The target is the archaeal sulfurtransferase complex subunit TusB.

Target sequence: MGSKNGNIDIGLVITKSPFESPLLEASLKMLEDAIAQGHSGDIFLISDGVFLVKSGQKSRIANIFSKLLESCDIVIASKDHLMAAGISPEEMLENIEISESPYDDLVDQVMEKWEKVVSI

Starting minibinder: EEEEEEDEDSEERRKKLRKVLYKIIVKLIQNGHNFIFFSGPKAPNDPKAYYYFYVYNRGGNLVVISSEELDELVEKDEVDDSDIDKLLEKVQ

In silico complex, binder last:
Amino acid sequence: MGSKNGNIDIGLVITKSPFESPLLEASLKMLEDAIAQGHSGDIFLISDGVFLVKSGQKSRIANIFSKLLESCDIVIASKDHLMAAGISPEEMLENIEISESPYDDLVDQVMEKWEKVVSI
Amino acid sequence: EEEEEEDEDSEERRKKLRKVLYKIIVKLIQNGHNFIFFSGPKAPNDPKAYYYFYVYNRGGNLVVISSEELDELVEKDEVDDSDIDKLLEKVQ
Repeated sequence: MGSKNGNIDIGLVITKSPFESPLLEASLKMLEDAIAQGHSGDIFLISDGVFLVKSGQKSRIANIFSKLLESCDIVIASKDHLMAAGISPEEMLENIEISESPYDDLVDQVMEKWEKVVSI
Repeated sequence: EEEEEEDEDSEERRKKLRKVLYKIIVKLIQNGHNFIFFSGPKAPNDPKAYYYFYVYNRGGNLVVISSEELDELVEKDEVDDSDIDKLLEKVQ
């Protein structure tokens, strides 16, 4: 069982829509719990996962995600996928970084930071 | 005497590993697979980093891409998409 003395870096890659991903709430909650235990967490939003960035959503998933925005080291969303989804910067939650090269940035984190990667 | 040569081999291997991981990760995400990737923690004098994928295929079965399979690709002179597609046939 992980301990606060054995902190790890966790990357959560979200690729499917919040409405089509049965694992999403559980994964966000697990990341929230891991951060509370002293681990580090990052979130990458790619493909249909970018829909999580929209402000004003009223759901259990949106509440968990908003809390994670305050406690994750980095939350990144793909620029091309945001544009394809029709999501403007004014519609986005704050504190989300935008990546022009999301797969390169993701793999850089895999090589340099993340010890555990969960892609859903 | 010849200490610098090991650093160059290590960097070249790391660049090849990055290229292999990039190709695998992109294909897994684009094909809609859920997966977990582990890398072993760095340890002093540990001879091996551990890199594994646990991939759920479309039938709901768990498929493993092992460190040994990844190392085989990293050690090739050239890795292209056909090498990756062959590895990923078991994931379909």

Nothing here was measured in a lab: the structures are predicted, and each effect is judged by how the prediction model scores the interface.

The first mutant is R18L+I29K+F37V. The binder's R18 forms salt bridges with TusB's D104 and D108, I29 rests against TusB's T15 and Y103, and F37 covers its V110 and V117. The result is a large predicted loss, so the starting design stays. The model cannot place this mutant reliably. Removing salt bridges, charging a nonpolar contact and shrinking an aromatic side chain could all contribute.

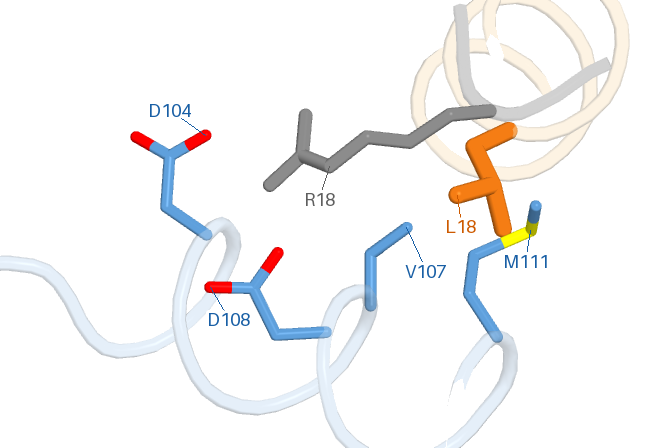
R18L overlaid on the earlier pose, with the old side chain gray, the new one orange, and target residues D104, V107, D108 and M111 blue. Here and below, any dashes link polar atoms that lie close in one sampled model; some don't hold up in repeat predictions, and the text doesn't count them.

F35W changes the binder's first strand, where F35 touches TusB's S119 and pairs with its backbone. This mutant is more likely to bind, by the model, and becomes the best design so far. Tryptophan keeps the pairing, reaches TusB's V117 and adds a hydrogen bond to S119, so its larger ring and polar NH probably suit this partly polar spot. Nearby, the binder's I36 and K42 also gain contacts.

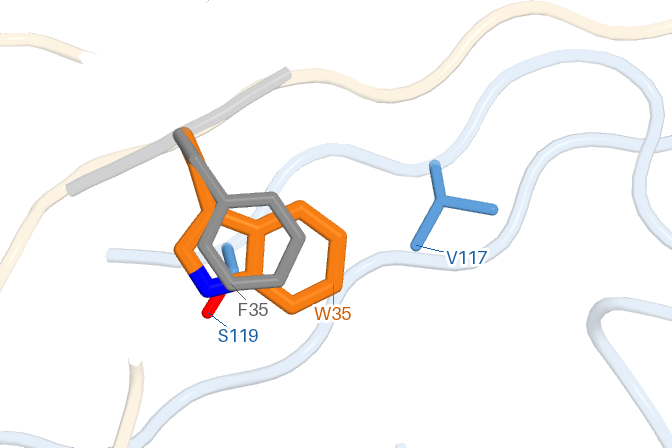
F35W beside target residues V117 and S119.

S39G trims a binder loop residue that hydrogen-bonds to the backbone of TusB's W114 and E115. The prediction is essentially unchanged, and serine stays. Glycine keeps only the backbone bond to E115. The binder's K42 trades its hydrogen bonds for a salt bridge with that same glutamate, which may compensate.

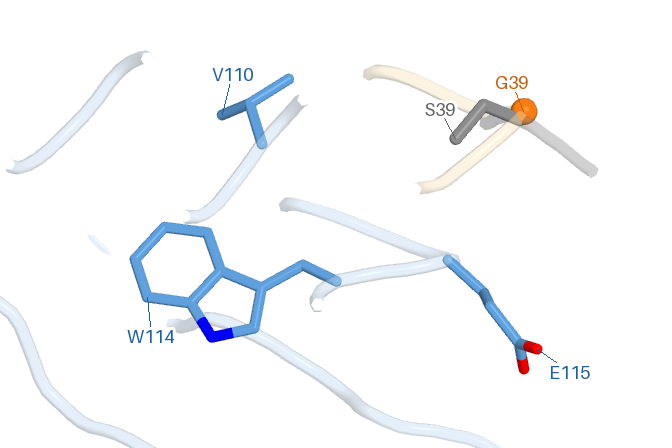
S39G with target residues V110, W114 and E115.

In the binder's first helix, V26T alters a residue that leans on TusB's Y103. It scores about level and is not adopted. Threonine has nearly valine's shape and keeps the contact, which suggests that a hydroxyl is tolerated here.

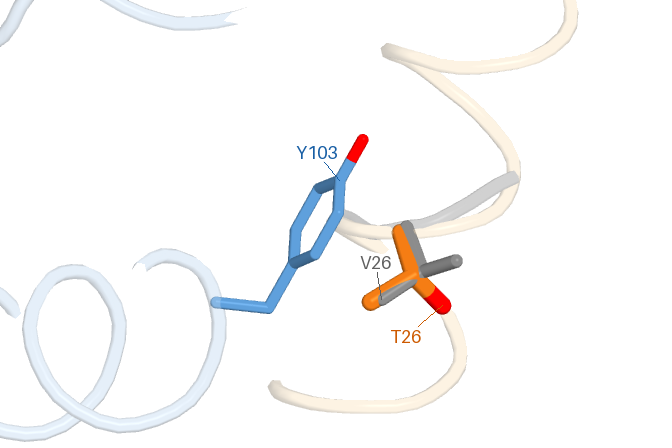
V26T next to the target's Y103.

Next comes I25M+N34F+K42R. In the best design so far, I25 touches TusB's V110, N34 hydrogen-bonds to its K16 and touches its I120, and K42 bonds to the target backbone at V110 and W114. The mutant is inferior by the score and is dropped. M25 keeps its contact, F34 lies against TusB's L23 and I120 without the K16 bond, and R42 finds no lasting partner. Lost hydrogen bonds are a plausible cause, though no single mutation can be blamed.

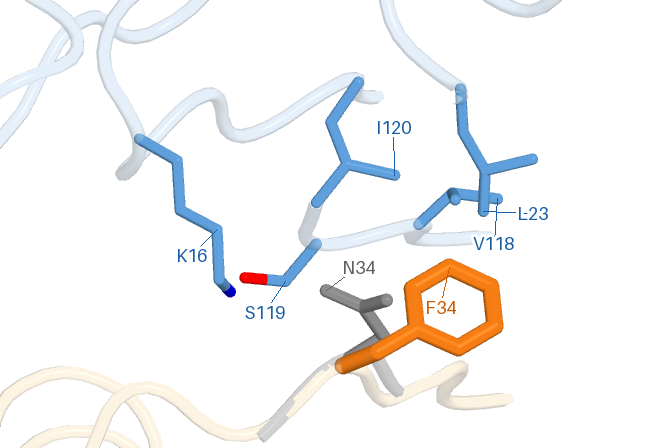
N34F among target residues K16, L23, V118, S119 and I120.

E3L+V26T+S39G revisits the contacts with TusB's Y103, W114 and E115, and also changes the binder's E3, which has no stable contact with the target. There is no clear predicted change, so the F35W design stands. L3 also stays unengaged, T26 still meets Y103, and G39 holds on to E115. Mutations tolerated separately appear to be tolerated together.

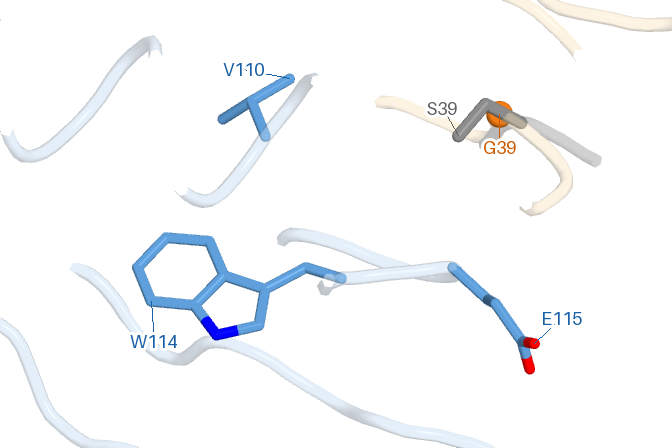
S39G in the combined mutant, with target residues V110, W114 and E115.

W35L replaces the tryptophan that lies on TusB's V117 and bonds to its S119. By the model, this mutant is less likely to bind, and W35 is retained. Leucine only grazes the target strand, while the binder's I36 takes over the backbone pairing with S119, and its G32 and N34 let go of TusB's K16. The large ring may help keep the strands aligned.

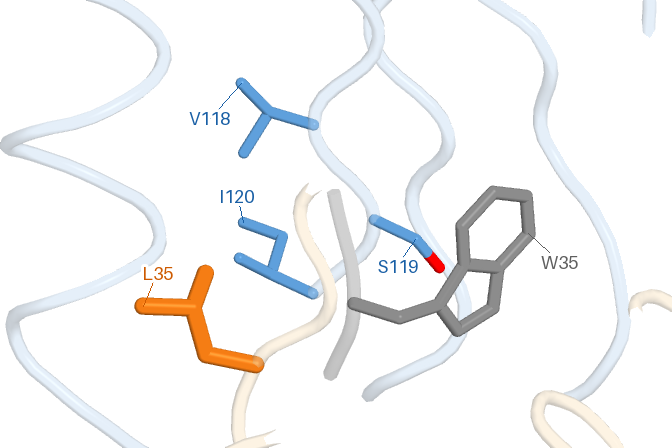
W35L with the old binder overlaid on the new pose, near target residues V118, S119 and I120.

S39Y puts an aromatic ring in place of the serine that bonds to TusB's W114 and E115. The outcome is roughly a tie, and the mutation is left behind. Tyrosine merely brushes the target, and some neighboring contacts disappear. The contacts do not explain why this costs so little.

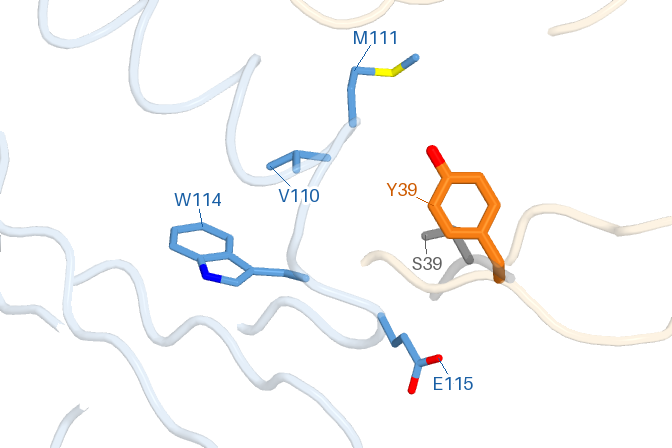
S39Y near target residues V110, M111, W114 and E115.

G32D+W35N+S39N changes the glycine whose backbone bonds to TusB's K16, the tryptophan on its V117 and S119, and the serine beside its W114 and E115. This mutant is far inferior by the score and is discarded. D32 makes a salt bridge with K16 and N39 bonds to the target backbone, but N35 retains only backbone pairing. Given the W35L result, losing the ring is a likely contributor that the new polar contacts fail to offset.

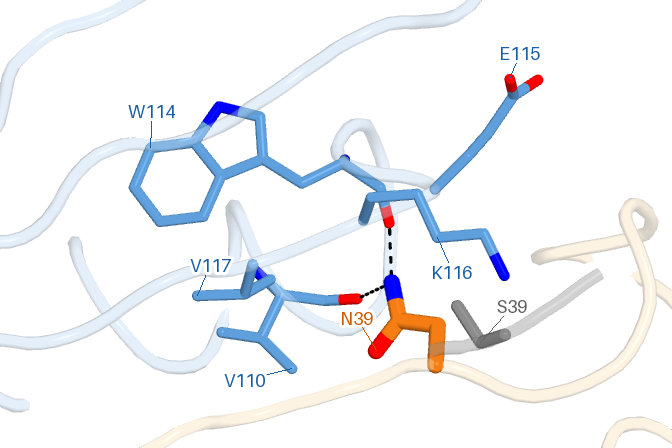
S39N with target residues V110, W114, E115, K116 and V117.

K23M+S39G+P44M alters the same serine beside TusB's W114 and E115, plus residues in the binder's first and second helices that have no consistent target contact. It brings a predicted gain and becomes the best design so far, carrying all three mutations forward with F35W. M44 now rests on TusB's M111, the binder's G40 pairs with the backbone of W114, and M23 remains unengaged. S39G alone was neutral, so the nonpolar contact from M44 is an attractive explanation, but neither methionine was tested separately.

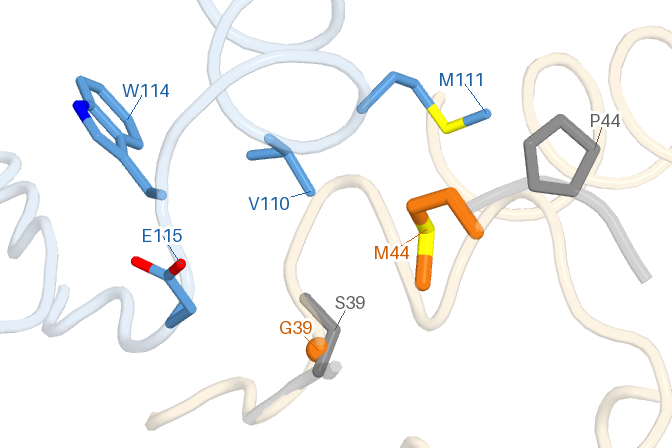
S39G and P44M with target residues V110, M111, W114 and E115.

Y22L shrinks a binder helix residue that spans TusB's Y103, D104 and V107. The model sees little difference, and tyrosine stays. Leucine gives up D104 but keeps Y103 and V107, suggesting that nonpolar contact is what this position mainly supplies.

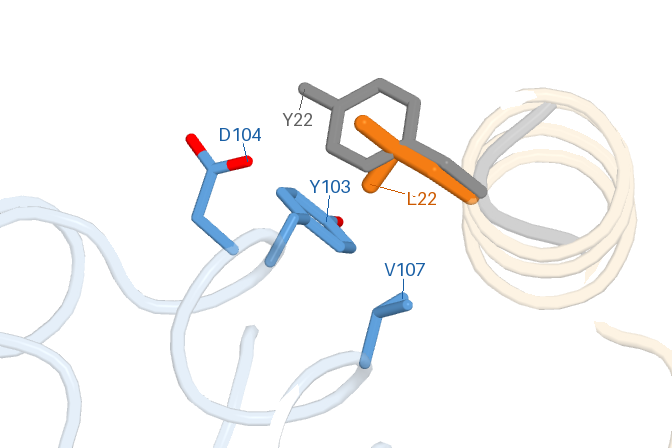
Y22L against target residues Y103, D104 and V107.

Y54L sits in the binder's second strand, where tyrosine makes no lasting contact with TusB. The score holds about steady, and the mutation is not kept. Leucine does not engage the target either, which probably accounts for the result.

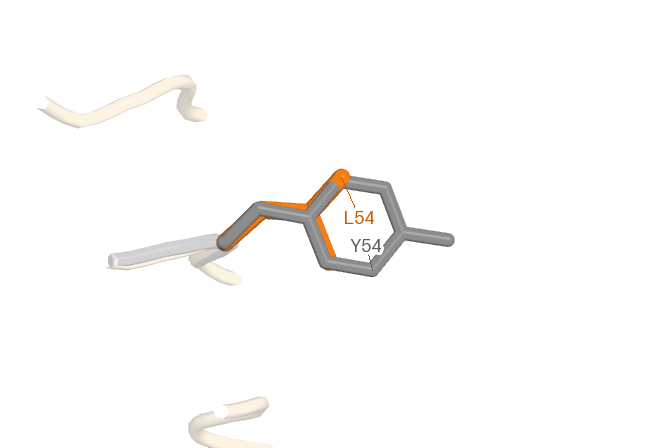
Y54L, with no target residue close enough to draw.

N34E puts a negative charge on the loop residue that bonds to TusB's K16 and touches its I120. The mutant is about as likely to bind, by the model, so N34 remains. Glutamate lies against TusB's L23 and I120 without forming a salt bridge to K16. The original hydrogen bond thus looks dispensable, and its loss alone is unlikely to explain the earlier result with I25M+N34F+K42R.

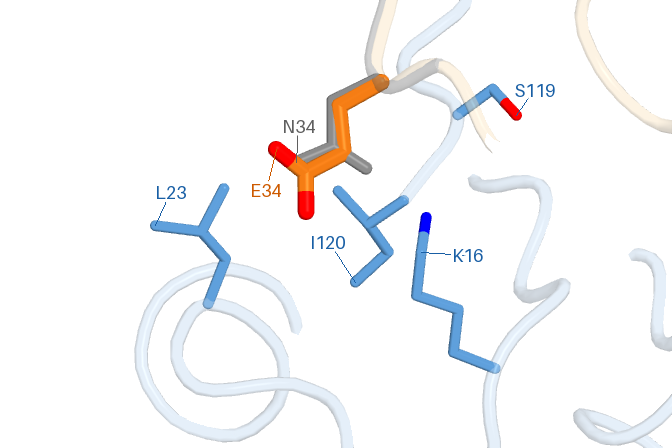
N34E among target residues K16, L23, S119 and I120.

V26T returns on the updated design, where valine still touches TusB's Y103. The predicted effect is again neutral, and valine is kept. Threonine preserves the contact, presumably through its similar branched shape.

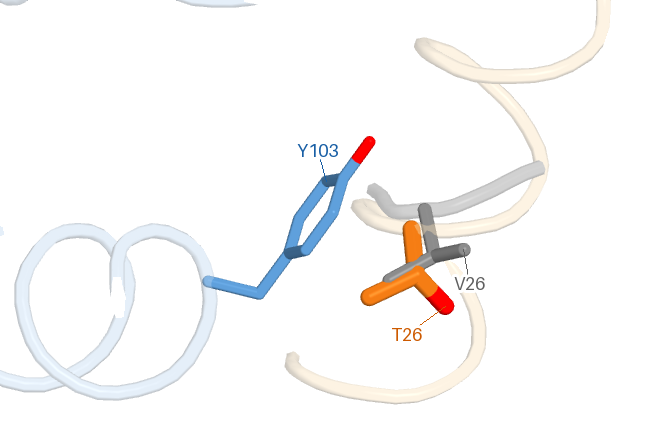
V26T in the updated design, beside the target's Y103.

In I29F+H33N+P41D, the original I29 sits against TusB's T15 and Y103, H33 skims its K16 and S119, and P41 rests on its E112 and K113. The predicted loss is large, and none of these mutations is kept. F29 extends to TusB's I46 and N33 makes little contact, while D41 lands near the target's negatively charged E115. The binder's G40 also loses its backbone pairing. Charge repulsion, crowding by the new ring or the loss of proline's rigidity could each play a part.

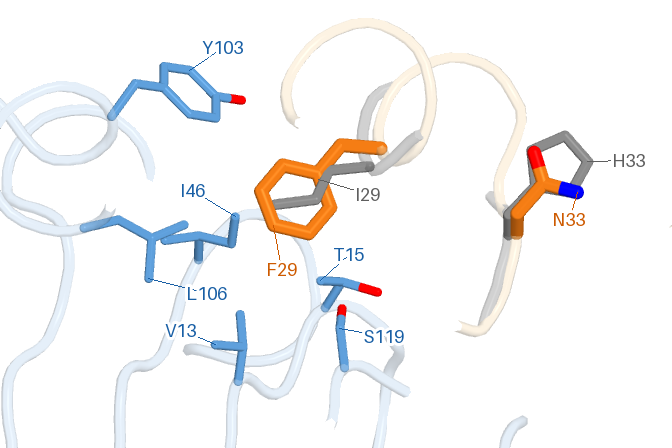
I29F and H33N with target residues V13, T15, I46, Y103, L106 and S119.

V26L+I29H+F38W changes V26 on TusB's Y103, I29 on its T15 and Y103, and F38 on its K16's distant neighbor in sequence, K116. The combination is inferior by the score and is set aside. The new residues keep those partners, and H29 even adds hydrogen bonds to TusB's Y103 and S119. However, the binder's R18 slips off TusB's V107, I25 leaves L106, and G40 loses its pairing, so the altered side chains may disturb the surrounding fit.

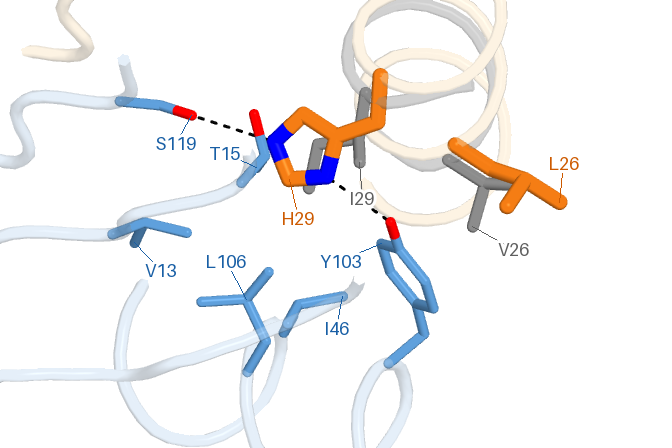
I29H and V26L with target residues V13, T15, I46, Y103, L106 and S119.

L21V+I25M+G40L involves a leucine lightly touching TusB's V110 and M111, an isoleucine on its L106, and the glycine paired with its W114. By the model, this mutant is far less likely to bind, and it is rejected. V21 remains marginal, M25 spreads across TusB's L106, V107 and V110, and L40 meets V110 and M111 but loses the backbone pairing. Glycine may allow a loop shape that leucine cannot easily adopt, though this mutant does not isolate that effect.

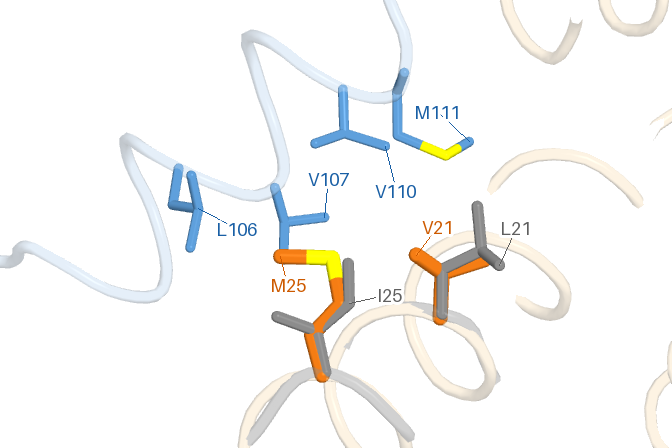
I25M and L21V facing target residues L106, V107, V110 and M111.

F37E swaps the binder ring that covers TusB's V110 and V117 for an acidic side chain. A large predicted loss follows, so phenylalanine stays. Glutamate keeps the backbone pairing with V117 but loses the side-chain contact with the valines. Placing a charge against this nonpolar patch is probably costly, and strand pairing alone does not seem to make up for it.

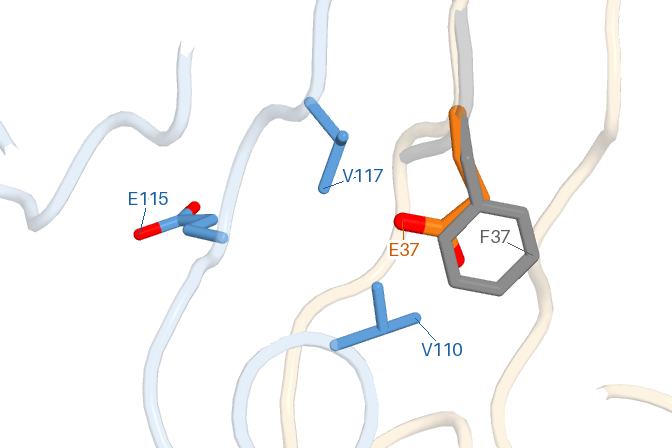
F37E beside target residues V110, E115 and V117.

The best design overall is K23M+F35W+S39G+P44M, which the model places confidently on TusB and rates as more likely to bind than the start.

Final sequence: EEEEEEDEDSEERRKKLRKVLYMIIVKLIQNGHNWIFFGGPKAMNDPKAYYYFYVYNRGGNLVVISSEELDELVEKDEVDDSDIDKLLEKVQ

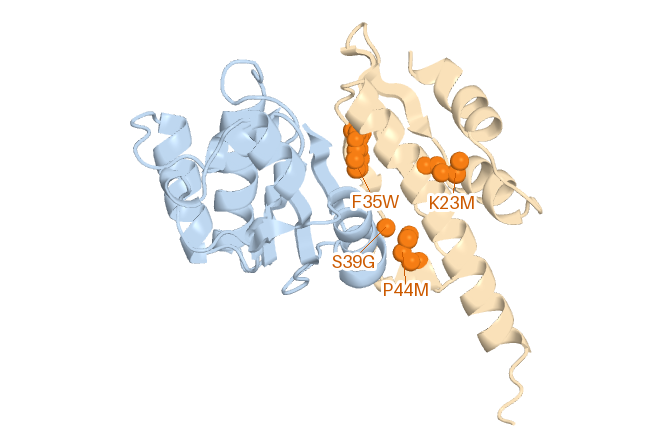
The final complex, with the target pale blue, the binder pale orange and side chains that differ from the start as orange spheres.

The predictions favor a binder that pairs a strand with the end of the TusB chain, around V117 to S119, and covers it with aromatic side chains. Single mutations give the firmest evidence: tryptophan outperforms phenylalanine and leucine at binder position 35, and phenylalanine far outperforms glutamate at 37.

Alongside that strand, the favored design lays a helix across TusB's Y103 to M111. The binder's R18 meets the target's acidic D104 and D108, while its Y22, I25, V26 and I29 supply nonpolar contact. Leucine at 22 and threonine at 26 are tolerated, as are glutamate at 34 and serine, glycine or tyrosine at 39 in the binder's loops. Beyond the strand, the predictions favor G40 for backbone pairing, P41 against TusB's E112 and K113, and M44 on its M111. Support for these residues, and for R18 and I29, comes only from combined mutations.

By the model, the things to avoid are a smaller side chain at binder position 35, a negative charge on TusB's V110 and V117 patch and, more tentatively, bulk at binder positions 29 or 40 or an acid at 41 near TusB's E115. Extra contacts are no guarantee of a predicted gain, since several mutants add hydrogen bonds or a salt bridge and still score worse.